# Designing a nanobody against a BolA family transcriptional regulator

The target is a BolA family transcriptional regulator from Pseudomonadota.

Target sequence: MTEQELINLLRASFPDAEISVSLDGSHVEITVVTPEFEGLRPVARQQRVYAPLAALIADGTLHAVNITAQTP

Starting nanobody, numbered sequentially along the chain: QVQLQESGGGLVQPGGSLRLSCAASGFTENIIAMYWVRQAPEKGLEWVSTISIADGVTYYKESVKGRFTVSRDNAKNTLYLQMNSLKPEDAAQYYCATAEVTSSGEIKKYRGQGTQVTVSS

Backbone model:
């Protein structure tokens, strides 16, 4: 799994977001910036980002995930 | 403590159907997914299907897509796997599992004891 492949997966889930990914082995740091997060509490924003990653977490591709979720 | 108990396994002929159930308790608010993995003799664990807790979206391994359906009854904390058109390669011990992400970003997984699915002609 490359950083670009992970960006593409996230972009399918967040078509209008700014997305950046830093992948180091099985550890990923993700930043998502989108107006979709307006009105969402921080926990809800994180859960929204975990949703497209659920299969990668379940199949063992990702062992650690850190998320920064912001509005523009 | 997260506890997971699978049931519904058995012996079926090729082309047959089974419905697996997983009763879950002890969930924390950090659980992000419930999923099925399977293990055939002398093989590693293979991911089968996932349901995301946040939005209920389902994911499938390509080889089971269109034949298996994962679903969840939120009121009873029960996960299901409907398996149709079963093939000999689907024979395995099936495990219900959950994943949580800790405050440090680490992924912690919990798995039940499993239920056996046998497909024979």
């Amino acid at each position: 799994m490359t950083e670009q492949e992970l960006i593409n997966l996230l972009r399918a889930s967040f078509p209008d977001a700014e997305i950046s990914v830093s992948l180091d082995g099985s550890h990923v740091e993700i930043t998502v910036v989108t107006p979709e997060f307006e009105g969402l509490r921080p926990v809800a924003r994180q859960q929204r980002v975990y949703a497209p990653l659920a299969a990668l977490i379940a199949d063992g591709t990702l062992h650690a995930v850190n998320i920064t979720a912001q509005t523009p | 403590q997260v506890q997971l108990q699978e049931s519904g396994g058995g012996l079926v002929q090729p082309g047959g159907s089974l419905r697996l159930s997983c009763a879950a308790s002890g969930f924390t608010e950090n659980i992000i997914a419930m999923y099925w993995v399977r293990q055939a003799p002398e093989k590693g664990l293979e991911w089968v299907s996932t349901i995301s807790i946040a939005d209920g979206v389902t994911y499938y391994k390509e080889s089971v897509k269109g034949r298996f359906t994962v679903s969840r009854d939120n009121a009873k904390n029960t996960l299901y796997l409907q398996m149709n058109s079963l093939k000999p390669e689907d024979a395995a011990q099936y495990y219900c599992a959950t994943a949580e992400v800790t405050s440090s970003g680490e992924i912690k997984k919990y798995r039940g004891q499993g239920t056996q699915v046998t497909v024979s002609s």

All structures here are predictions, and every effect on binding is computed from them rather than measured.

## 1. T50F, G105W and I107L

The first variant combines T50F in CDR2 with G105W and I107L in CDR3, and is predicted to bind worse than the starting design. Originally, T50 rests on target A54, I107 lies against target I57, H63 and A64, and the backbones of G105 and I107 hydrogen-bond to target V65 and H63, respectively. The variant has no reliable pose, so the cause is unclear.

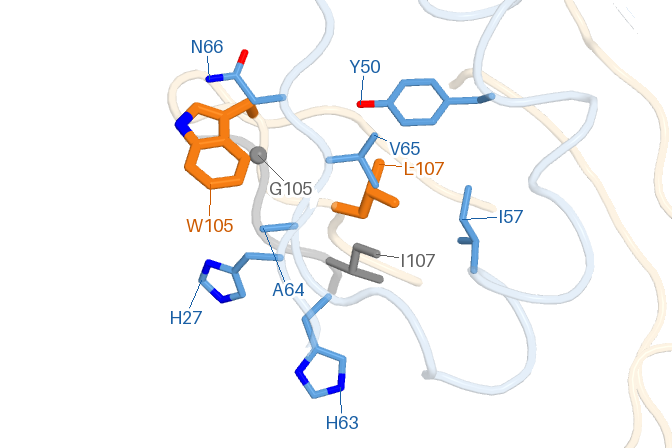
I107L and G105W near target I57, H63 and V65, with old side chains in gray, new ones in orange and target residues in blue. These views use one predicted model apiece and draw its polar contacts as dashes; the discussion ignores those that don't recur across predictions.

## 2. A99T

A99T, in CDR3, underperforms the starting design in silico. The alanine only grazes target I57, and the threonine variant cannot be placed with confidence. A hydroxyl group may be a poor neighbor for that hydrophobic side chain.

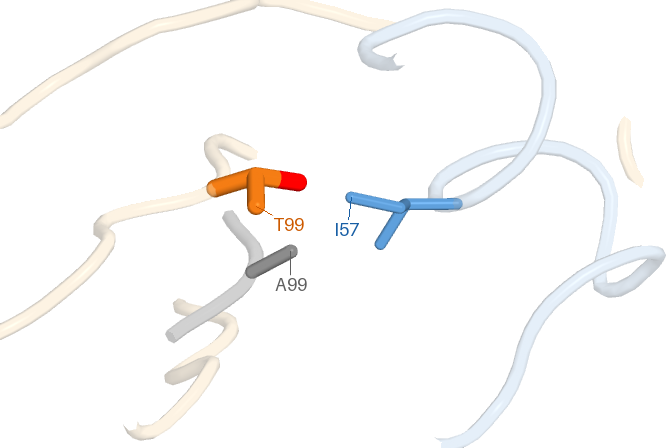
A99T beside target I57.

## 3. V101F

With V101F in CDR3, the nanobody is predicted to bind far better than the starting design. Valine contacts target Y50 alone, whereas phenylalanine also reaches V43, Q46 and Q47 on the same helix. The large, flat ring probably covers surface that valine is too short to reach. Elsewhere, binder I32 gains contact with target A54, and binder S52 forms a hydrogen bond to the backbone of target A51. V101F is carried forward.

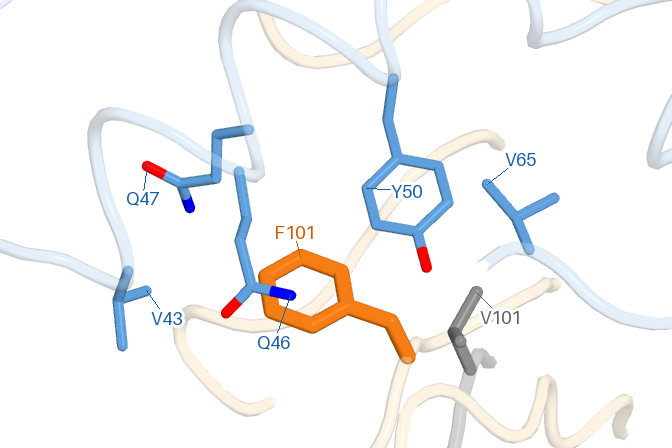
V101F among target V43, Q46, Q47 and Y50.

## 4. I32R, Y35H and Y59W

Combining I32R and Y35H in CDR1 with Y59W in CDR2 gives a variant that greatly underperforms the best design so far in silico. Beforehand, I32 sits against target Y50, A54 and I57, while Y35 meets target A58 and Y59 meets target A55. No dependable pose emerges afterward. A charged arginine on this nonpolar patch is a plausible problem, though its effect is not isolated.

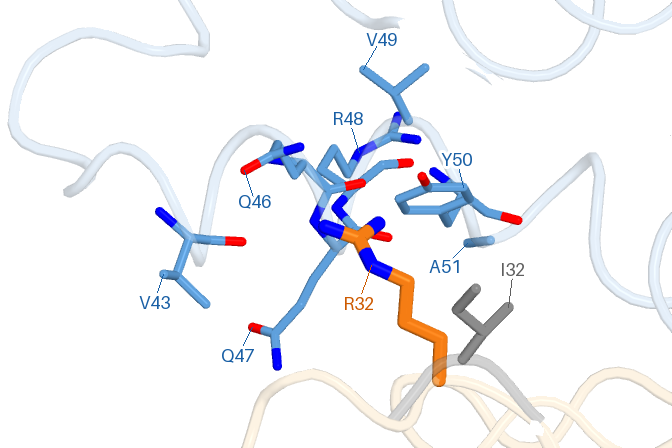
I32R near target Q47, Y50 and A51, with the variant laid onto the earlier design's pose.

## 5. A54G

The binder's A54G, in CDR2, outperforms the best design so far in silico. Alanine and glycine both make only marginal contact with target Q47 and A51, so the contacts do not explain the gain. Glycine may let the loop adopt a more comfortable backbone shape. The design now carries A54G and V101F.

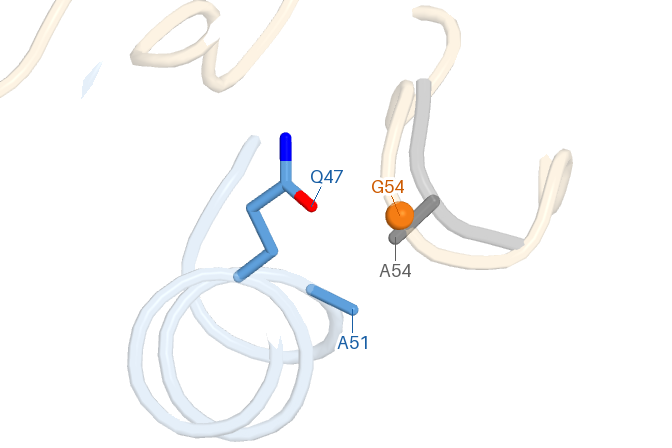
Binder substitution A54G next to target Q47 and A51.

## 6. I32V

I32V, in CDR1, is predicted to bind far worse than the best design so far. Isoleucine spans target Y50, A54 and I57, and with valine the complex is no longer modelled convincingly. The side chains differ by just one carbon, which suggests that reach matters here as well as hydrophobicity.

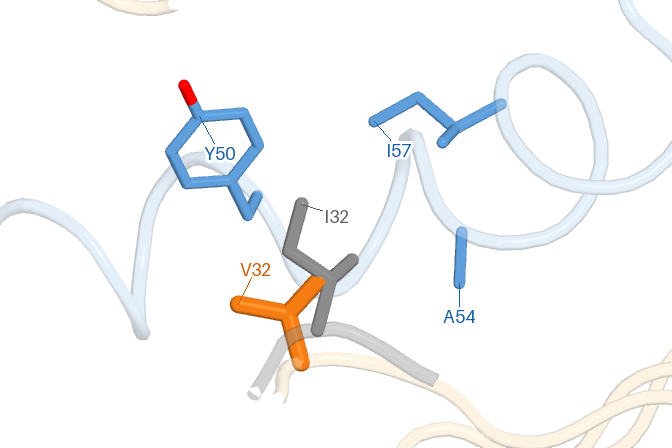
I32V with target Y50, A54 and I57, the variant superimposed on the earlier pose.

## 7. F101I

In silico, the CDR3 substitution F101I underperforms by a wide margin. In the best design so far, the ring lies against target Q46, Q47 and Y50, of which isoleucine keeps only Q46. The nanobody shifts, bringing its A33 and A99 onto target Y50. Binder I32 leaves target I57, and binder E29 loses both its contact with target V43 and its backbone hydrogen bond to target Q47. A branched aliphatic side chain seems a poor replacement for the ring.

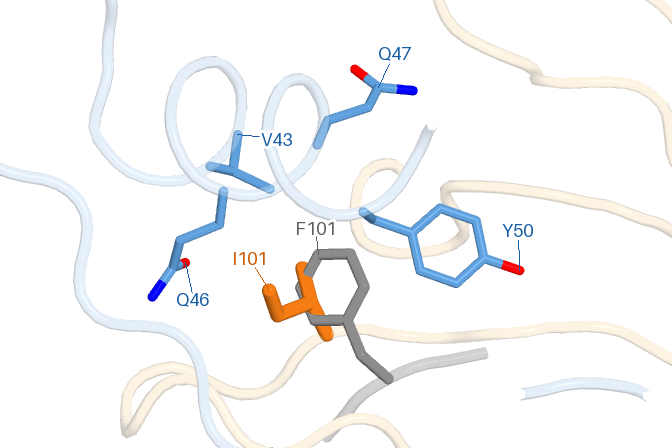
F101I facing target V43, Q46, Q47 and Y50.

## 8. Y35I

A variant with Y35I in CDR1 is predicted to bind much worse than the best design so far. Tyrosine leans on target A58, while the isoleucine variant has no trustworthy placement. The shorter side chain may fall short of the target, or give less support to the neighboring binder loops.

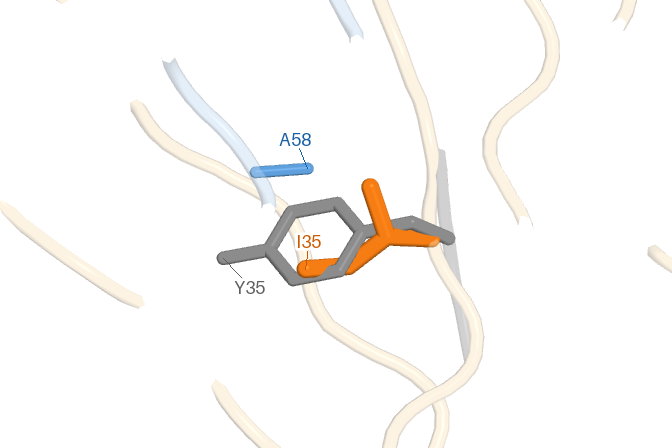
Y35I near target A58, with the variant overlaid on the earlier pose.

## 9. I32V, A99V and I107F

Together, I32V, A99V and I107F underperform the best design so far in silico. In CDR1, V32 retains target Y50 but gives up target A54 and I57. In CDR3, V99 now presses against target I57, and F107 adds target A64 and V65 to isoleucine's contacts with Y50, I57 and H63. Binder S104 also gains a backbone hydrogen bond to target N66. Given how I32V fares alone, its losses probably outweigh these additions.

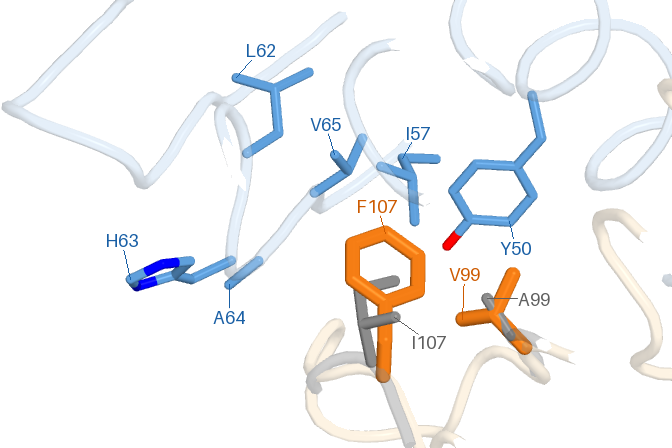
I107F and A99V with target Y50, I57, H63, A64 and V65.

## 10. F101M

With F101M, predicted binding is far worse than for the best design so far. Methionine still meets target Q46 and Y50 but misses Q47. Elsewhere, binder E29, I32 and D55 lose their packing against target V43, I57 and A51, respectively. A flexible chain apparently cannot brace this interface as a rigid ring does.

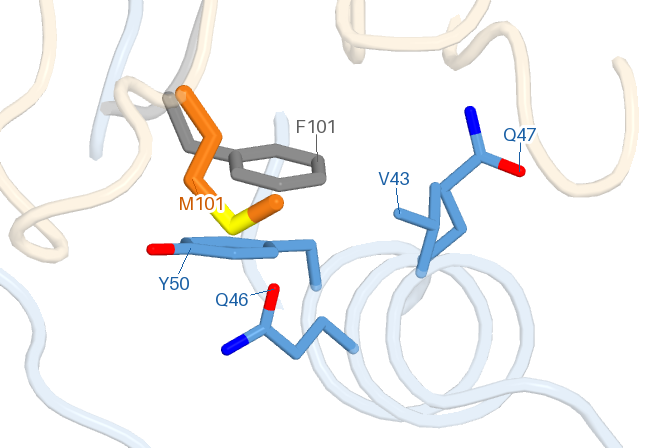
F101M alongside target V43, Q46, Q47 and Y50.

## 11. F101I, E106Y and I107F

The CDR3 combination of F101I, E106Y and I107F heavily underperforms the best design so far in silico. Y106 reaches target A64, and F107 spreads onto target A64 and V65 and makes a backbone hydrogen bond with H63. However, I101 holds only target Y50, and binder S52 loses its hydrogen bond to target A51. F101I is costly by itself and could account for the result.

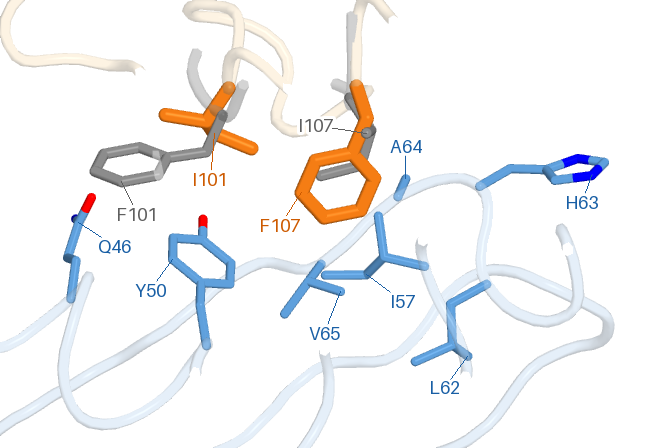
I107F and F101I near target Q46, Y50, I57 and H63.

## 12. S52M

S52M, in CDR2, is predicted to bind about as well as the best design so far. Methionine trades serine's hydrogen bond to the backbone of target A51 for added packing against target Y50. The pose moves: binder I32 gains target Q47 but loses I57, and binder E29 parts from target V43 and Q47. Gains and losses appear to cancel, and serine stays.

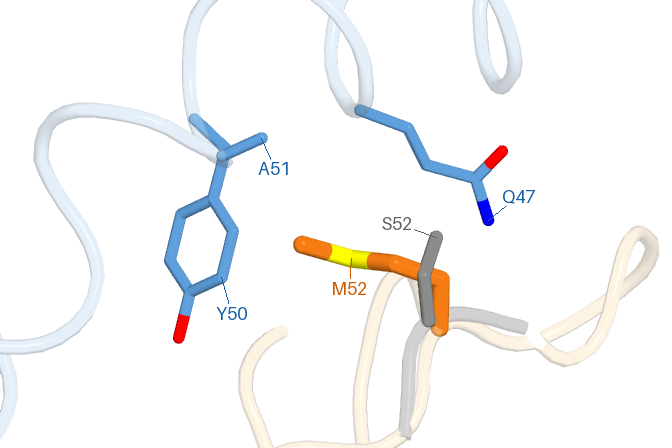
S52M with target Q47, Y50 and A51, the old binder laid onto the new pose.

## 13. I32V, E106Y and I107F

When I32V accompanies E106Y and I107F, the nanobody is predicted to bind far worse. In the best design so far, I32 and I107 share target Y50 and I57, while E106 just brushes target H63. The variant's pose is too uncertain to interpret, but I32V is a suspect because it does poorly alone.

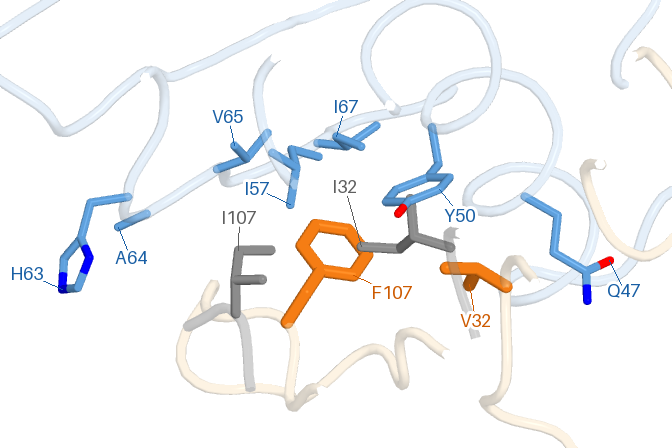
I107F and I32V around target Y50, I57, H63 and V65.

## 14. T50W, S104Y and K109L

T50W in CDR2, with S104Y and K109L in CDR3, strongly underperforms the best design so far in silico. Binder T50 nestles among target A54, A55 and A58, binder S104 skims target N66, and binder K109 hydrogen-bonds to the backbone of target I57. No credible pose is found for the variant. Tryptophan may crowd the helix, and leucine's side chain cannot donate a hydrogen bond, but neither is tested separately.

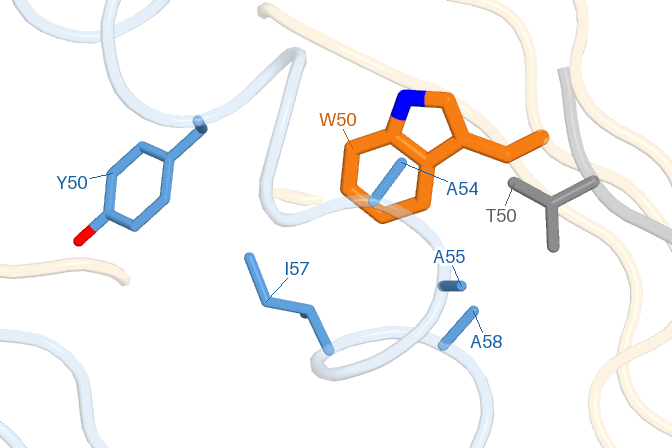
T50W beside target A54, A55 and A58.

## 15. I32P, A33L and G54A

The variant carrying I32P and A33L in CDR1 and G54A in CDR2 is predicted to bind much worse than the best design so far. P32 contacts target Q47 and Y50, abandoning target A54 and I57. L33 also meets target Y50, and the restored alanine touches target Q47. Binder E29 loses target V43 and Q47, and framework W47 loses target D59. Proline may distort CDR1, and undoing A54G probably adds to the cost.

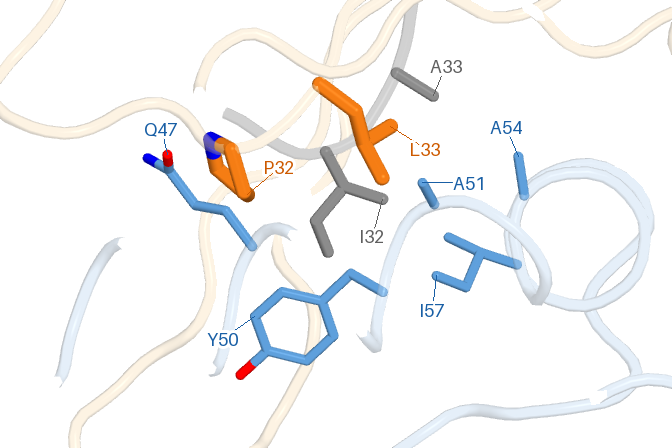
I32P and A33L near target Q47, Y50, A54 and I57.

## 16. I31S, A99V and I107F

I31S in CDR1, with A99V and I107F in CDR3, outperforms the best design so far in silico. Binder I31 hardly reaches target Q47, and serine makes no consistent contact. V99 closes in on target I57, while F107 keeps target Y50, I57 and H63 and extends to A64 and V65.

The same CDR3 pair appears in variant 9, where I32 is shortened. Fuller hydrophobic packing plausibly helps when I32 is intact, although a contribution from I31S cannot be excluded. All three substitutions are carried forward.

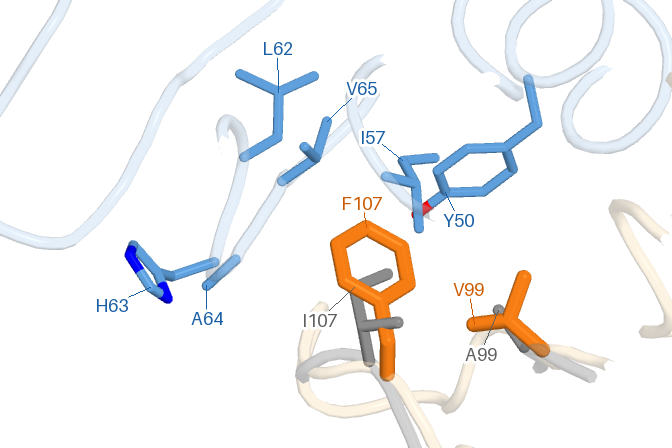
I107F and A99V among target Y50, I57, H63, A64 and V65.

## 17. I53P

I53P, in CDR2, is predicted to bind far worse than the best design so far. The isoleucine has no lasting contact with the target, and the variant cannot be positioned reliably, so contacts offer no explanation. Proline restricts the backbone and might disturb the loop that presents binder S52 and D55.

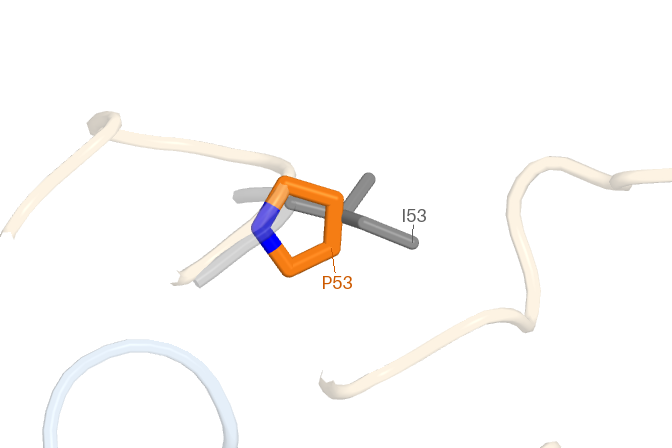
I53P with the variant laid onto the earlier pose, and no target residue close enough to draw.

## 18. E106Y

On its own, E106Y in CDR3 greatly underperforms the best design so far in silico. Glutamate only skirts target H63 and A64, whereas tyrosine settles against target H27 and N66. The nanobody shifts, and its E29 loses a salt bridge with target R41, along with its hold on target V43 and Q47. The new packing seems to come at the expense of interactions made by CDR1.

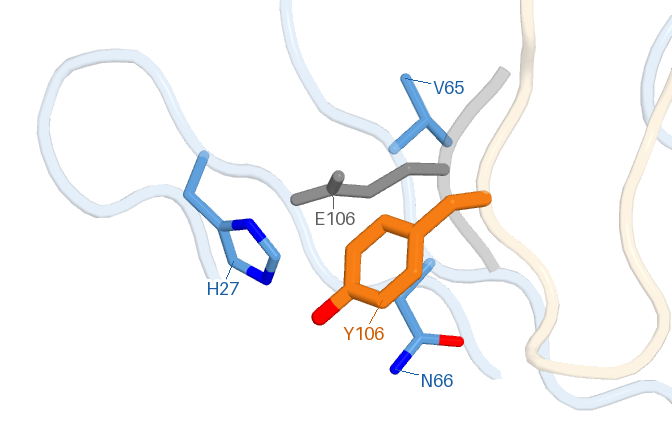
E106Y with target H27, V65 and N66, the old binder superimposed on the new pose.

## 19. A33L

With A33L in CDR1, the nanobody is predicted to bind much worse than the best design so far. Alanine sits at the edge of target A54, and leucine engages both target A54 and I57. Binder I32 loses those same partners, and binder T50 loses target A55, although hydrogen bonds appear elsewhere. The larger side chain probably competes with its neighbor for the same surface.

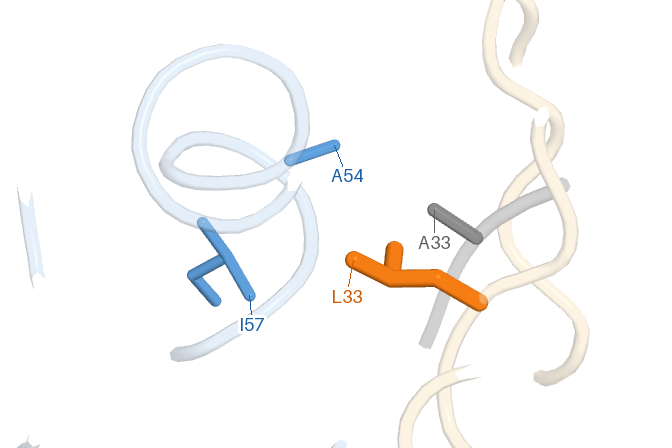
A33L next to target A54 and I57.

## What this target wants from a binder

The best design overall is variant 16, which carries I31S, A54G, A99V, V101F and I107F and is predicted to bind far better than the start, with a confidently modelled interface.

Final sequence: QVQLQESGGGLVQPGGSLRLSCAASGFTENSIAMYWVRQAPEKGLEWVSTISIGDGVTYYKESVKGRFTVSRDNAKNTLYLQMNSLKPEDAAQYYCATVEFTSSGEFKKYRGQGTQVTVSS

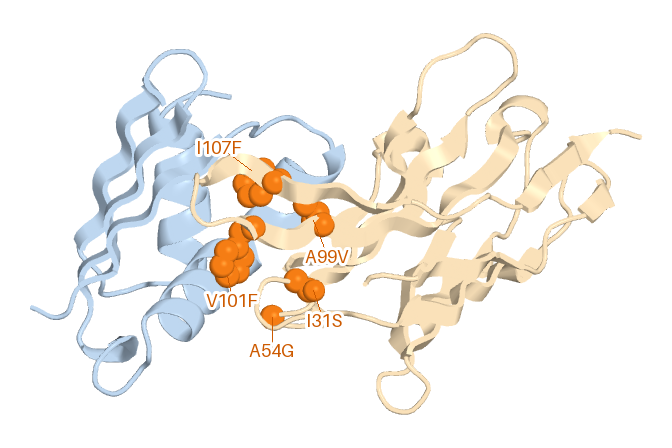
The final complex, with the target in pale blue, the binder in pale orange and side chains that differ from the start as orange spheres.

The predictions favor close hydrophobic packing around target Y50 and I57. The clearest preferences are phenylalanine at binder position 101, ahead of valine, isoleucine and methionine, and isoleucine at position 32, where even valine falls short. Binder V99 and F107 extend the packing from target I57 to the nearby strand, though they are favored only as part of a combination.

Around this core, the models favor tyrosine at binder position 35 and retain a compact T50, both against target A58. Polar contacts complete the modelled interface: binder E29 pairs with target R41, while binder S52, G105 and K109 hydrogen-bond to the target backbone at A51, V65 and I57, respectively.

The predictions also favor keeping binder positions 33 and 54 small, and avoiding proline at 53, threonine at 99 and tyrosine at 106. Extra contacts from a larger side chain tend to bring no predicted benefit when binder E29 or I32 loses its grip in exchange.